Nanobody substitutions against a Cyclobacteriaceae PIN domain protein

The most distinctive residue of this site is a helix phenylalanine, which the starting nanobody meets with several CDR2 side chains at once. It belongs to a PIN domain-containing protein from a Cyclobacteriaceae bacterium. All structures and binding effects here are computed, and none is measured.

Target sequence: MEKLFLDTNLLLDFVLDRKPFSDQAERIIQLRFTHKKRLFTSALSIANVAYVVRKAGQNPFQVIAEMMDWVEIVNLTKAEFSQTIKSTFKDFEDALQFYTALEVGADVIITRDLKDFSSSSIPVNSPTQYLRTIKE

Starting nanobody: QVQLQESGGGLVQPGGSLRLSCAASGSTANVWKTGWYRQTPGNQRELVATIFIIGLARYADSLKGRFTISRENAENTVYLQMNSLKPEDTAIYYCKYEILIGVGGLDIYWGQGTQVTVSS

Co-folded model of the target and the binder:
Amino acid sequence: MEKLFLDTNLLLDFVLDRKPFSDQAERIIQLRFTHKKRLFTSALSIANVAYVVRKAGQNPFQVIAEMMDWVEIVNLTKAEFSQTIKSTFKDFEDALQFYTALEVGADVIITRDLKDFSSSSIPVNSPTQYLRTIKE
Amino acid sequence: QVQLQESGGGLVQPGGSLRLSCAASGSTANVWKTGWYRQTPGNQRELVATIFIIGLARYADSLKGRFTISRENAENTVYLQMNSLKPEDTAIYYCKYEILIGVGGLDIYWGQGTQVTVSS
């Protein structure tokens, strides 16, 4: 089954209903159920979601518990940090996310910030771009 | 086919409470999202609350804190707990089910509606 790596902003778009992006984020998540896609994100993204939802007045323990039912969390190890330090990425977090996606064998990275992953060897699609490839 | 049966509406005084329920029967596998909408004469249906099969609930901004949506999966029933009711909450309340269908789609089902009247 195809493995989709979801960036932090996609998760936040859905959880916080951030318009106009939340509808496409919802459709990406639906693919787990309609097209048997496996959805992944990093432990870093989960920590970031917890921080942002708390600042938005939501209970991060409840939000994360619910997210674990539909997204698989990829652990961060020294290996990802070591690869990140040696990378050509401009942004440390983006590199860390990329190497986490590599560790799980992701087939595509889903993000609306395409330029942040310009150094990626994994295909990078926006939610809109990826959804256009889906047969109904 | 999915059949929706709403209940729990009625007449209530300002400050009172009602609990709406919507039971679904028929081909109810793969529910994605359920919710409640309301409509006053001469206006379009407006969102009250939705809840996803994955647990996330969303509410219209003006209703935060007064209304709570919940779902009972074993019985395919969605509930709306309405507290601190005001005359402006008077409307026909409709439940909505969105069912994931095979290749890339949603089937949408609406209930018949239940009247809620808040009046002193």

Numbering is sequential along each chain, with no antibody scheme. The phenylalanine is target Phe14. Every substitution is in the nanobody, and each mutant is compared with the parent sequence, meaning the best design up to that point.

The first mutant is L56W, in CDR2, where the leucine rests against target Phe14 and Val15. Predicted affinity is lower, so the parent sequence stays. The tryptophan keeps those contacts and also reaches target Val63 and Glu66, while other nanobody residues pick up contacts too. The added contacts don't explain the loss, though fitting such a large ring may carry a cost.

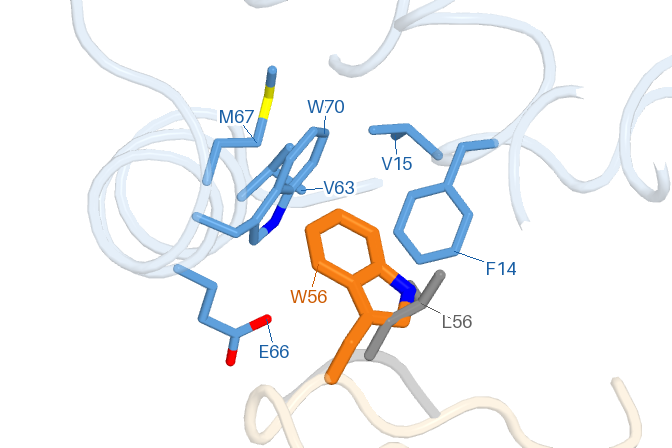
L56W, with the old side chain gray, the new one orange and target residues blue, including Phe14, Val15, Val63 and Glu66. Dashes in these pictures mark polar contacts in a single prediction; only those that persist from model to model count as bonds in the text.

Next is R58K + V103R. Arg58 in CDR2 hydrogen-bonds to the target's Phe14 backbone and forms a salt bridge with its Asp17, while Val103 in CDR3 lies against target Glu136. This pair gives weaker predicted binding and is dropped. Lys58 makes the same kinds of contact as the arginine, and Arg103 still touches Glu136, without a salt bridge. Nothing in these contacts identifies the cause.

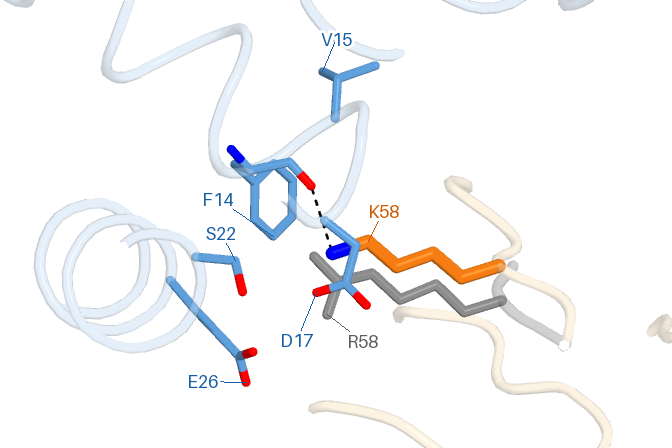
R58K near target Phe14, Asp17 and Glu26.

W32K + V103R combines the same CDR3 substitution with one in CDR1, where Trp32 hydrogen-bonds to target Glu26 and lies across Glu26, Gln30 and Phe33. Predicted affinity is much lower, and the nanobody can no longer be placed reliably. Lysine might suit Glu26 by charge, but it lacks the indole's broad face. That is a plausible cause, although Arg103 may contribute.

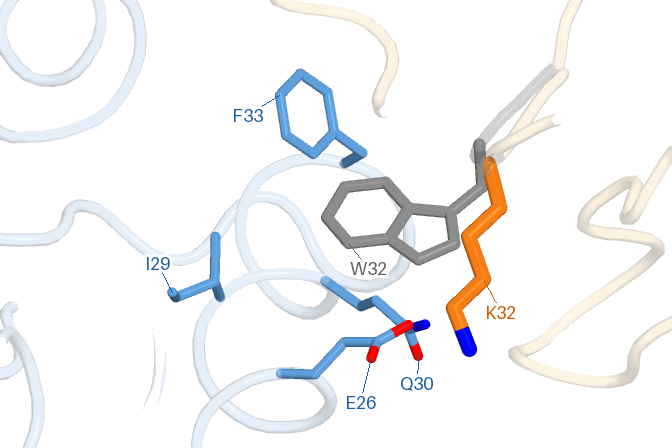
W32K laid onto the earlier design's pose, with target Glu26, Ile29, Gln30 and Phe33.

F52E + I54E changes two CDR2 residues. Phe52 sits against target Phe14 and Glu26, and Ile54 nestles among target Phe14, Phe33 and Trp70. Predicted binding is far weaker, with no dependable pose. The likely problem is burying carboxylates against aromatic rings, with the target's own acidic Glu26 close by.

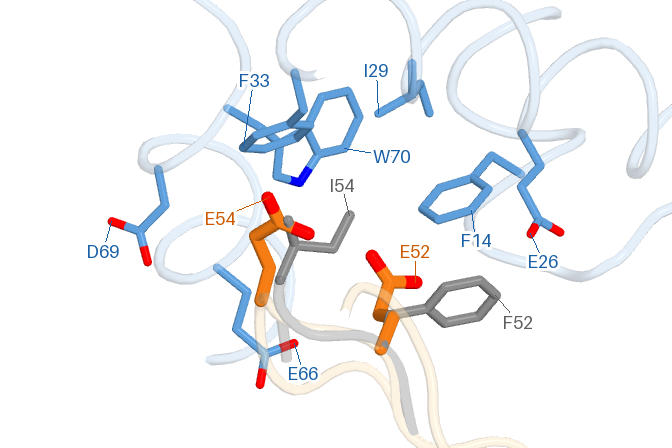
F52E + I54E laid onto the earlier design's pose, with target Phe14, Glu26, Phe33 and Trp70.

In I101S + G105D, both substitutions fall in CDR3. Ile101 only grazes target Thr34, and Gly105 has no lasting contact. Predicted affinity is higher, and this becomes the parent sequence. Neither new side chain holds onto the target, but Val103 moves from target Glu136 to Arg27 and Leu31, and the Gly104 backbone hydrogen-bonds to target Gln30. Near target Glu26, nanobody Lys33 loses its salt bridge and nanobody Glu98 no longer makes a like-charge approach. The gain probably comes indirectly, from how the loop sits.

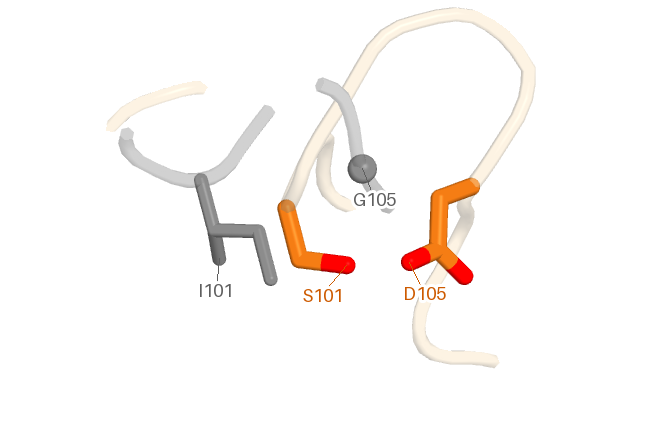
I101S + G105D, with no target residue close enough to be drawn.

F52G + L106Y takes the ring that touches target Phe14 and Glu26 and a CDR3 leucine that just brushes target Gln30. The result is much weaker predicted binding. Tyr106 gains a hydrogen bond to Gln30, but Gly52 makes no lasting contact. A polar contact at the edge probably cannot repay the loss of aromatic packing, though neither substitution is tested alone.

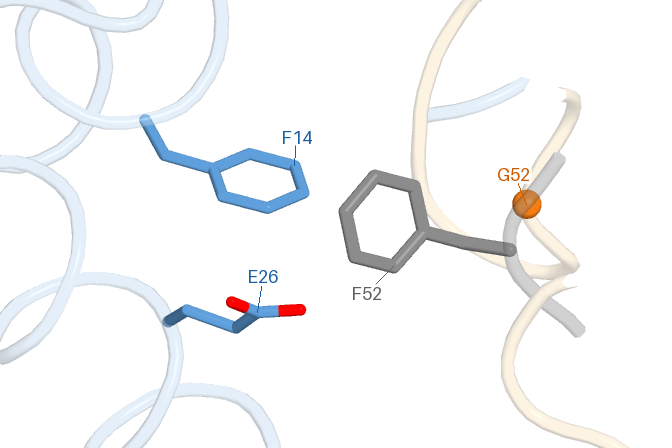
F52G beside target Phe14 and Glu26.

L100Y + V103E alters CDR3, where Leu100 rests on target Gln30 and Thr34, and Val103 on target Arg27 and Leu31. Predicted affinity is lower. Tyr100 touches Phe33 and Thr34 instead, Glu103 only skims Thr34 and Glu136, and the Gly104 hydrogen bond disappears. The Lys33 salt bridge returns, but the pattern suggests that the loop has lost its seat on the helix.

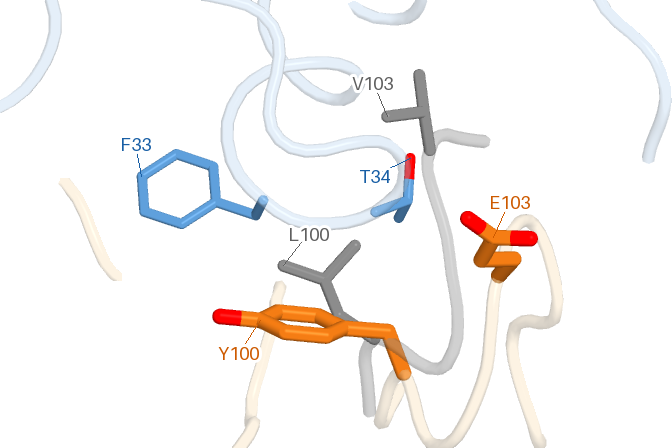
L100Y + V103E with target Phe33 and Thr34, the old binder laid onto the new pose.

With F52I + R58H, the residues replaced are the phenylalanine on target Phe14 and Glu26 and the arginine that holds the Phe14 backbone and Asp17. Predicted binding is far weaker, and no trustworthy pose emerges. Isoleucine is hydrophobic but has no flat ring, and histidine is shorter than arginine and mostly uncharged. Either could be responsible.

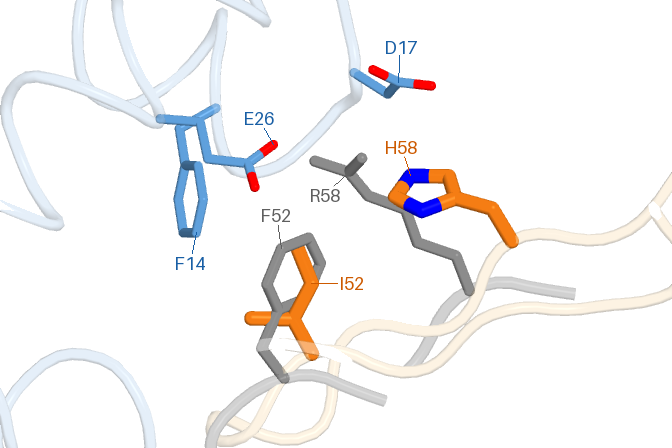
F52I + R58H with target Phe14, Asp17 and Glu26.

S101I restores the original isoleucine in place of a serine that has no lasting target contact. Predicted affinity is higher, making this the parent sequence. Ile101 has no steady contact either, although the Leu56 backbone now hydrogen-bonds to target Glu66. Only G105D separates this design from the start, so that substitution accounts for the predicted gain so far, perhaps by shaping CDR3.

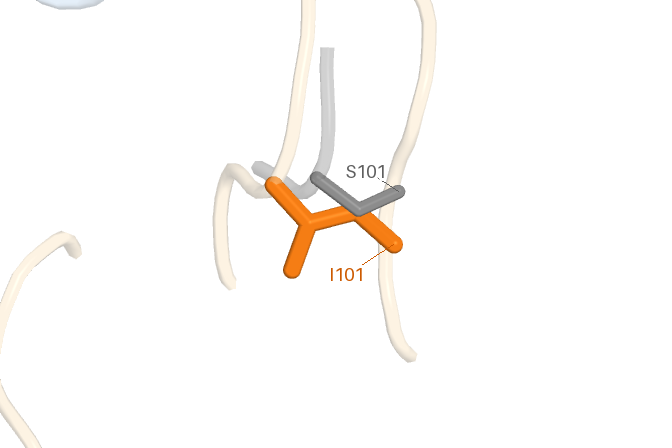
S101I, with no target residue near enough to be drawn.

G55E + L56R returns to CDR2. Gly55 lightly touches target Glu66, and Leu56 contacts target Phe14 and Val15 while its backbone bonds to Glu66. Here predicted binding is much weaker. Arg56 still touches Phe14, hydrogen-bonds to target Gln58 and the Val15 backbone, and forms a salt bridge with Glu66. Glu55, however, lands near target Asp69. Repulsion there, or the loss of glycine's backbone freedom, could outweigh the new bonds, and the arginine's bulk may also count.

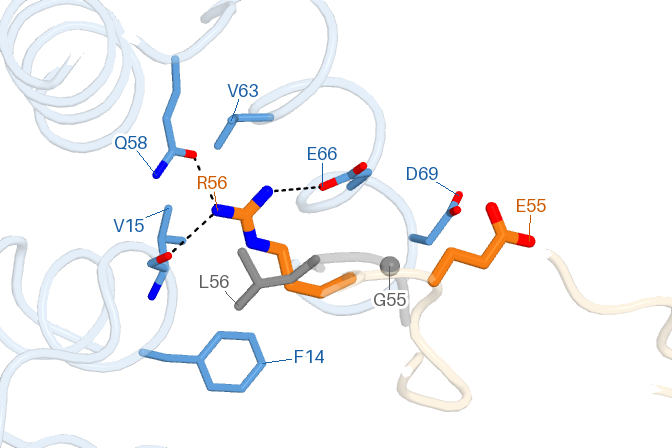
G55E + L56R among target Phe14, Val15, Gln58, Glu66 and Asp69.

V103P replaces a valine that now lies against target Arg27, Leu31 and Thr34. Predicted affinity is lower. The proline keeps Leu31 and picks up target His35, but leaves Arg27 and Thr34. Its ring restricts the backbone, which may keep the loop from fitting the helix as well.

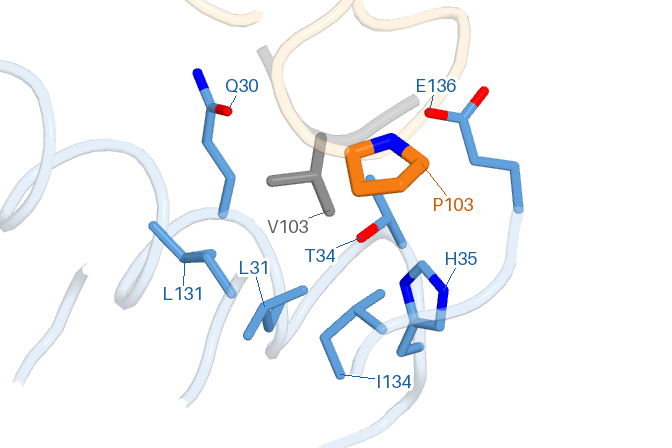
V103P with target Gln30, Leu31, Thr34 and His35.

W32K + R58H swaps the tryptophan on target Glu26, Gln30 and Phe33 together with the arginine at target Phe14 and Asp17. Predicted binding is far weaker, and the pose is unreliable. Both substitutions have already appeared in mutants that fare this way. That fits two important anchors, but does not separate their contributions.

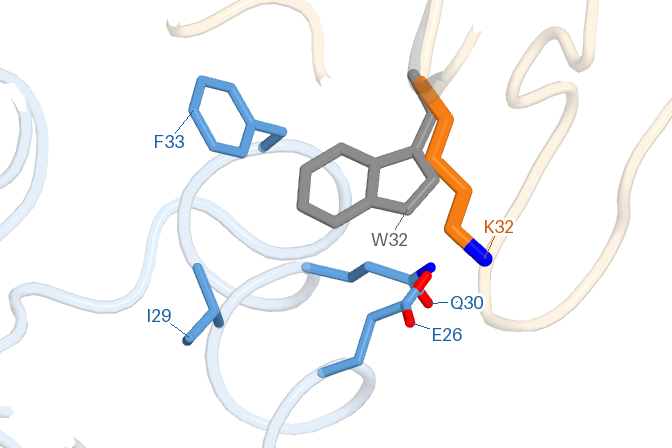
W32K laid onto the earlier design's pose, beside target Glu26, Gln30 and Phe33.

L56S shrinks the leucine that touches target Phe14 and Val15 and bonds through its backbone to Glu66. Predicted affinity is essentially unchanged, and the parent sequence is kept. Serine retains only the Phe14 contact, while nanobody Asp105 is no longer close to the like charge of target Glu136. Position 56 apparently does not need a large hydrophobic side chain.

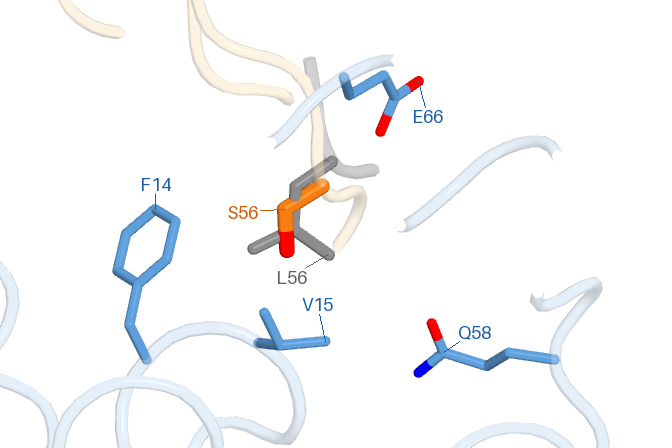
L56S with target Phe14, Val15, Gln58 and Glu66.

I54L + L100M changes the isoleucine among target Phe14, Phe33 and Trp70 and the leucine on target Gln30 and Thr34. Predicted binding is much weaker, conservative as both substitutions are. Leu54 touches the same rings, Met100 adds Phe33, and Trp32 and Arg58 gain contacts. Meanwhile Val103 leaves Arg27 and Thr34, and the Leu56 bond to Glu66 goes. Altered side-chain shape may shift both loops, but the contacts hardly explain so large a drop.

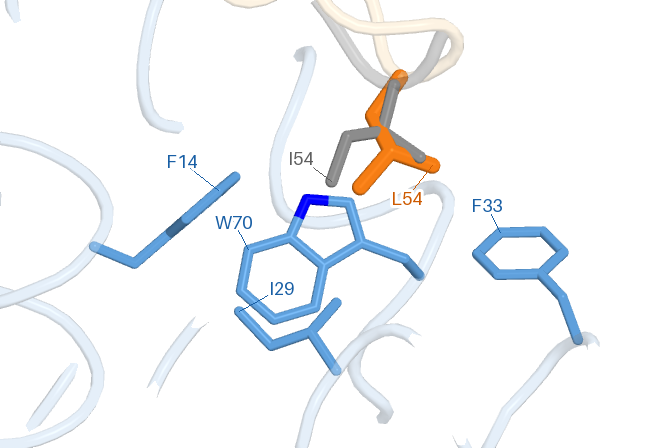
I54L among target Phe14, Ile29, Phe33 and Trp70.

L56N + G102Y pairs the leucine at target Phe14, Val15 and Glu66 with a CDR3 glycine that only brushes target Gln30, Thr34 and Glu136. Predicted affinity is higher, and the mutant becomes the parent sequence. Asn56 keeps the Phe14 contact and the backbone bond to Glu66, and hydrogen-bonds to the Val15 backbone. Tyr102 lies against target His35 and Glu136, hydrogen-bonding to His35 and to the backbone of Lys135 and Glu136. Val103 trades Thr34 for His35, and Asp105 is clear of Glu136. The tyrosine plausibly fills unused space, though the credit belongs to the pair.

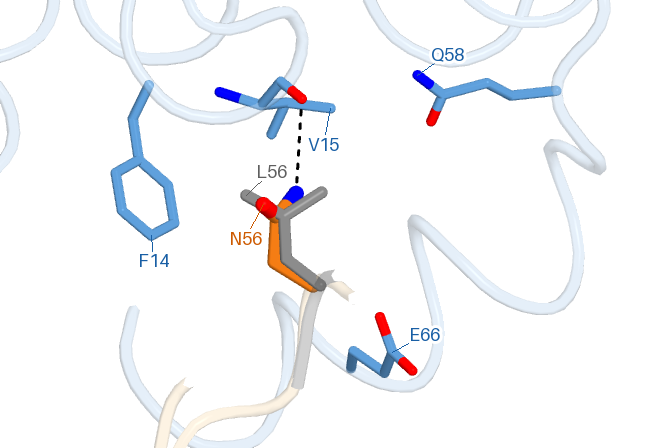
L56N with target Phe14, Val15, Gln58 and Glu66.

W32A + R58Y replaces the indole on target Glu26, Gln30 and Phe33 and the arginine that grips target Asp17 and the Phe14 backbone. Predicted binding is far weaker, with no credible pose. Alanine cannot cover the helix and tyrosine cannot form a salt bridge, and the added CDR3 contacts apparently do not compensate.

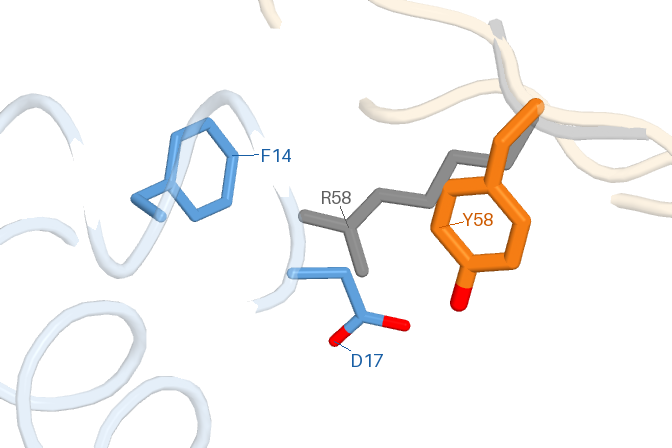
R58Y laid onto the earlier design's pose, with target Phe14 and Asp17.

The best design overall carries L56N + G102Y + G105D. Its predicted binding is much stronger than the starting nanobody's, and its interface is modelled with confidence.

Final nanobody: QVQLQESGGGLVQPGGSLRLSCAASGSTANVWKTGWYRQTPGNQRELVATIFIIGNARYADSLKGRFTISRENAENTVYLQMNSLKPEDTAIYYCKYEILIYVGDLDIYWGQGTQVTVSS

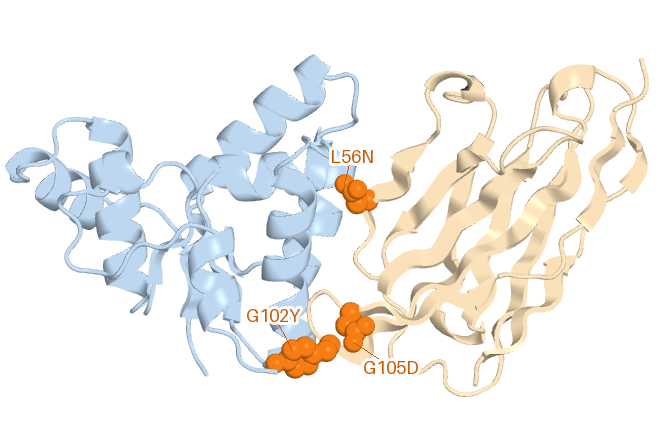
The whole final complex, target pale blue and nanobody pale orange, with side chains that differ from the start as orange spheres.

The predictions favor a binder that covers the target's Phe14, Phe33 and Trp70 with well-fitted hydrophobic side chains, here Phe52 and Ile54. They also favor a tryptophan at 32 that lies along the helix and bonds to target Glu26, and an arginine at 58 for target Asp17 and the Phe14 backbone. These positions are only changed in double mutants, so their individual weights are uncertain. Position 56 accepts a small polar residue, with asparagine able to bond to the target's Val15 backbone.

In CDR3, the predictions favor Leu100 and Val103 against the helix from target Arg27 to His35, a tyrosine at 102 reaching target His35 and the chain end, and aspartate at 105, which seems to act indirectly. They disfavor tryptophan at 56 and proline at 103. On the evidence of paired substitutions, they also argue against acids at 52, 54 and 55, a charge at 103, and giving up the ring at 32 or 52. Extra contacts alone are a poor guide, since several mutants add them and still have lower predicted affinity.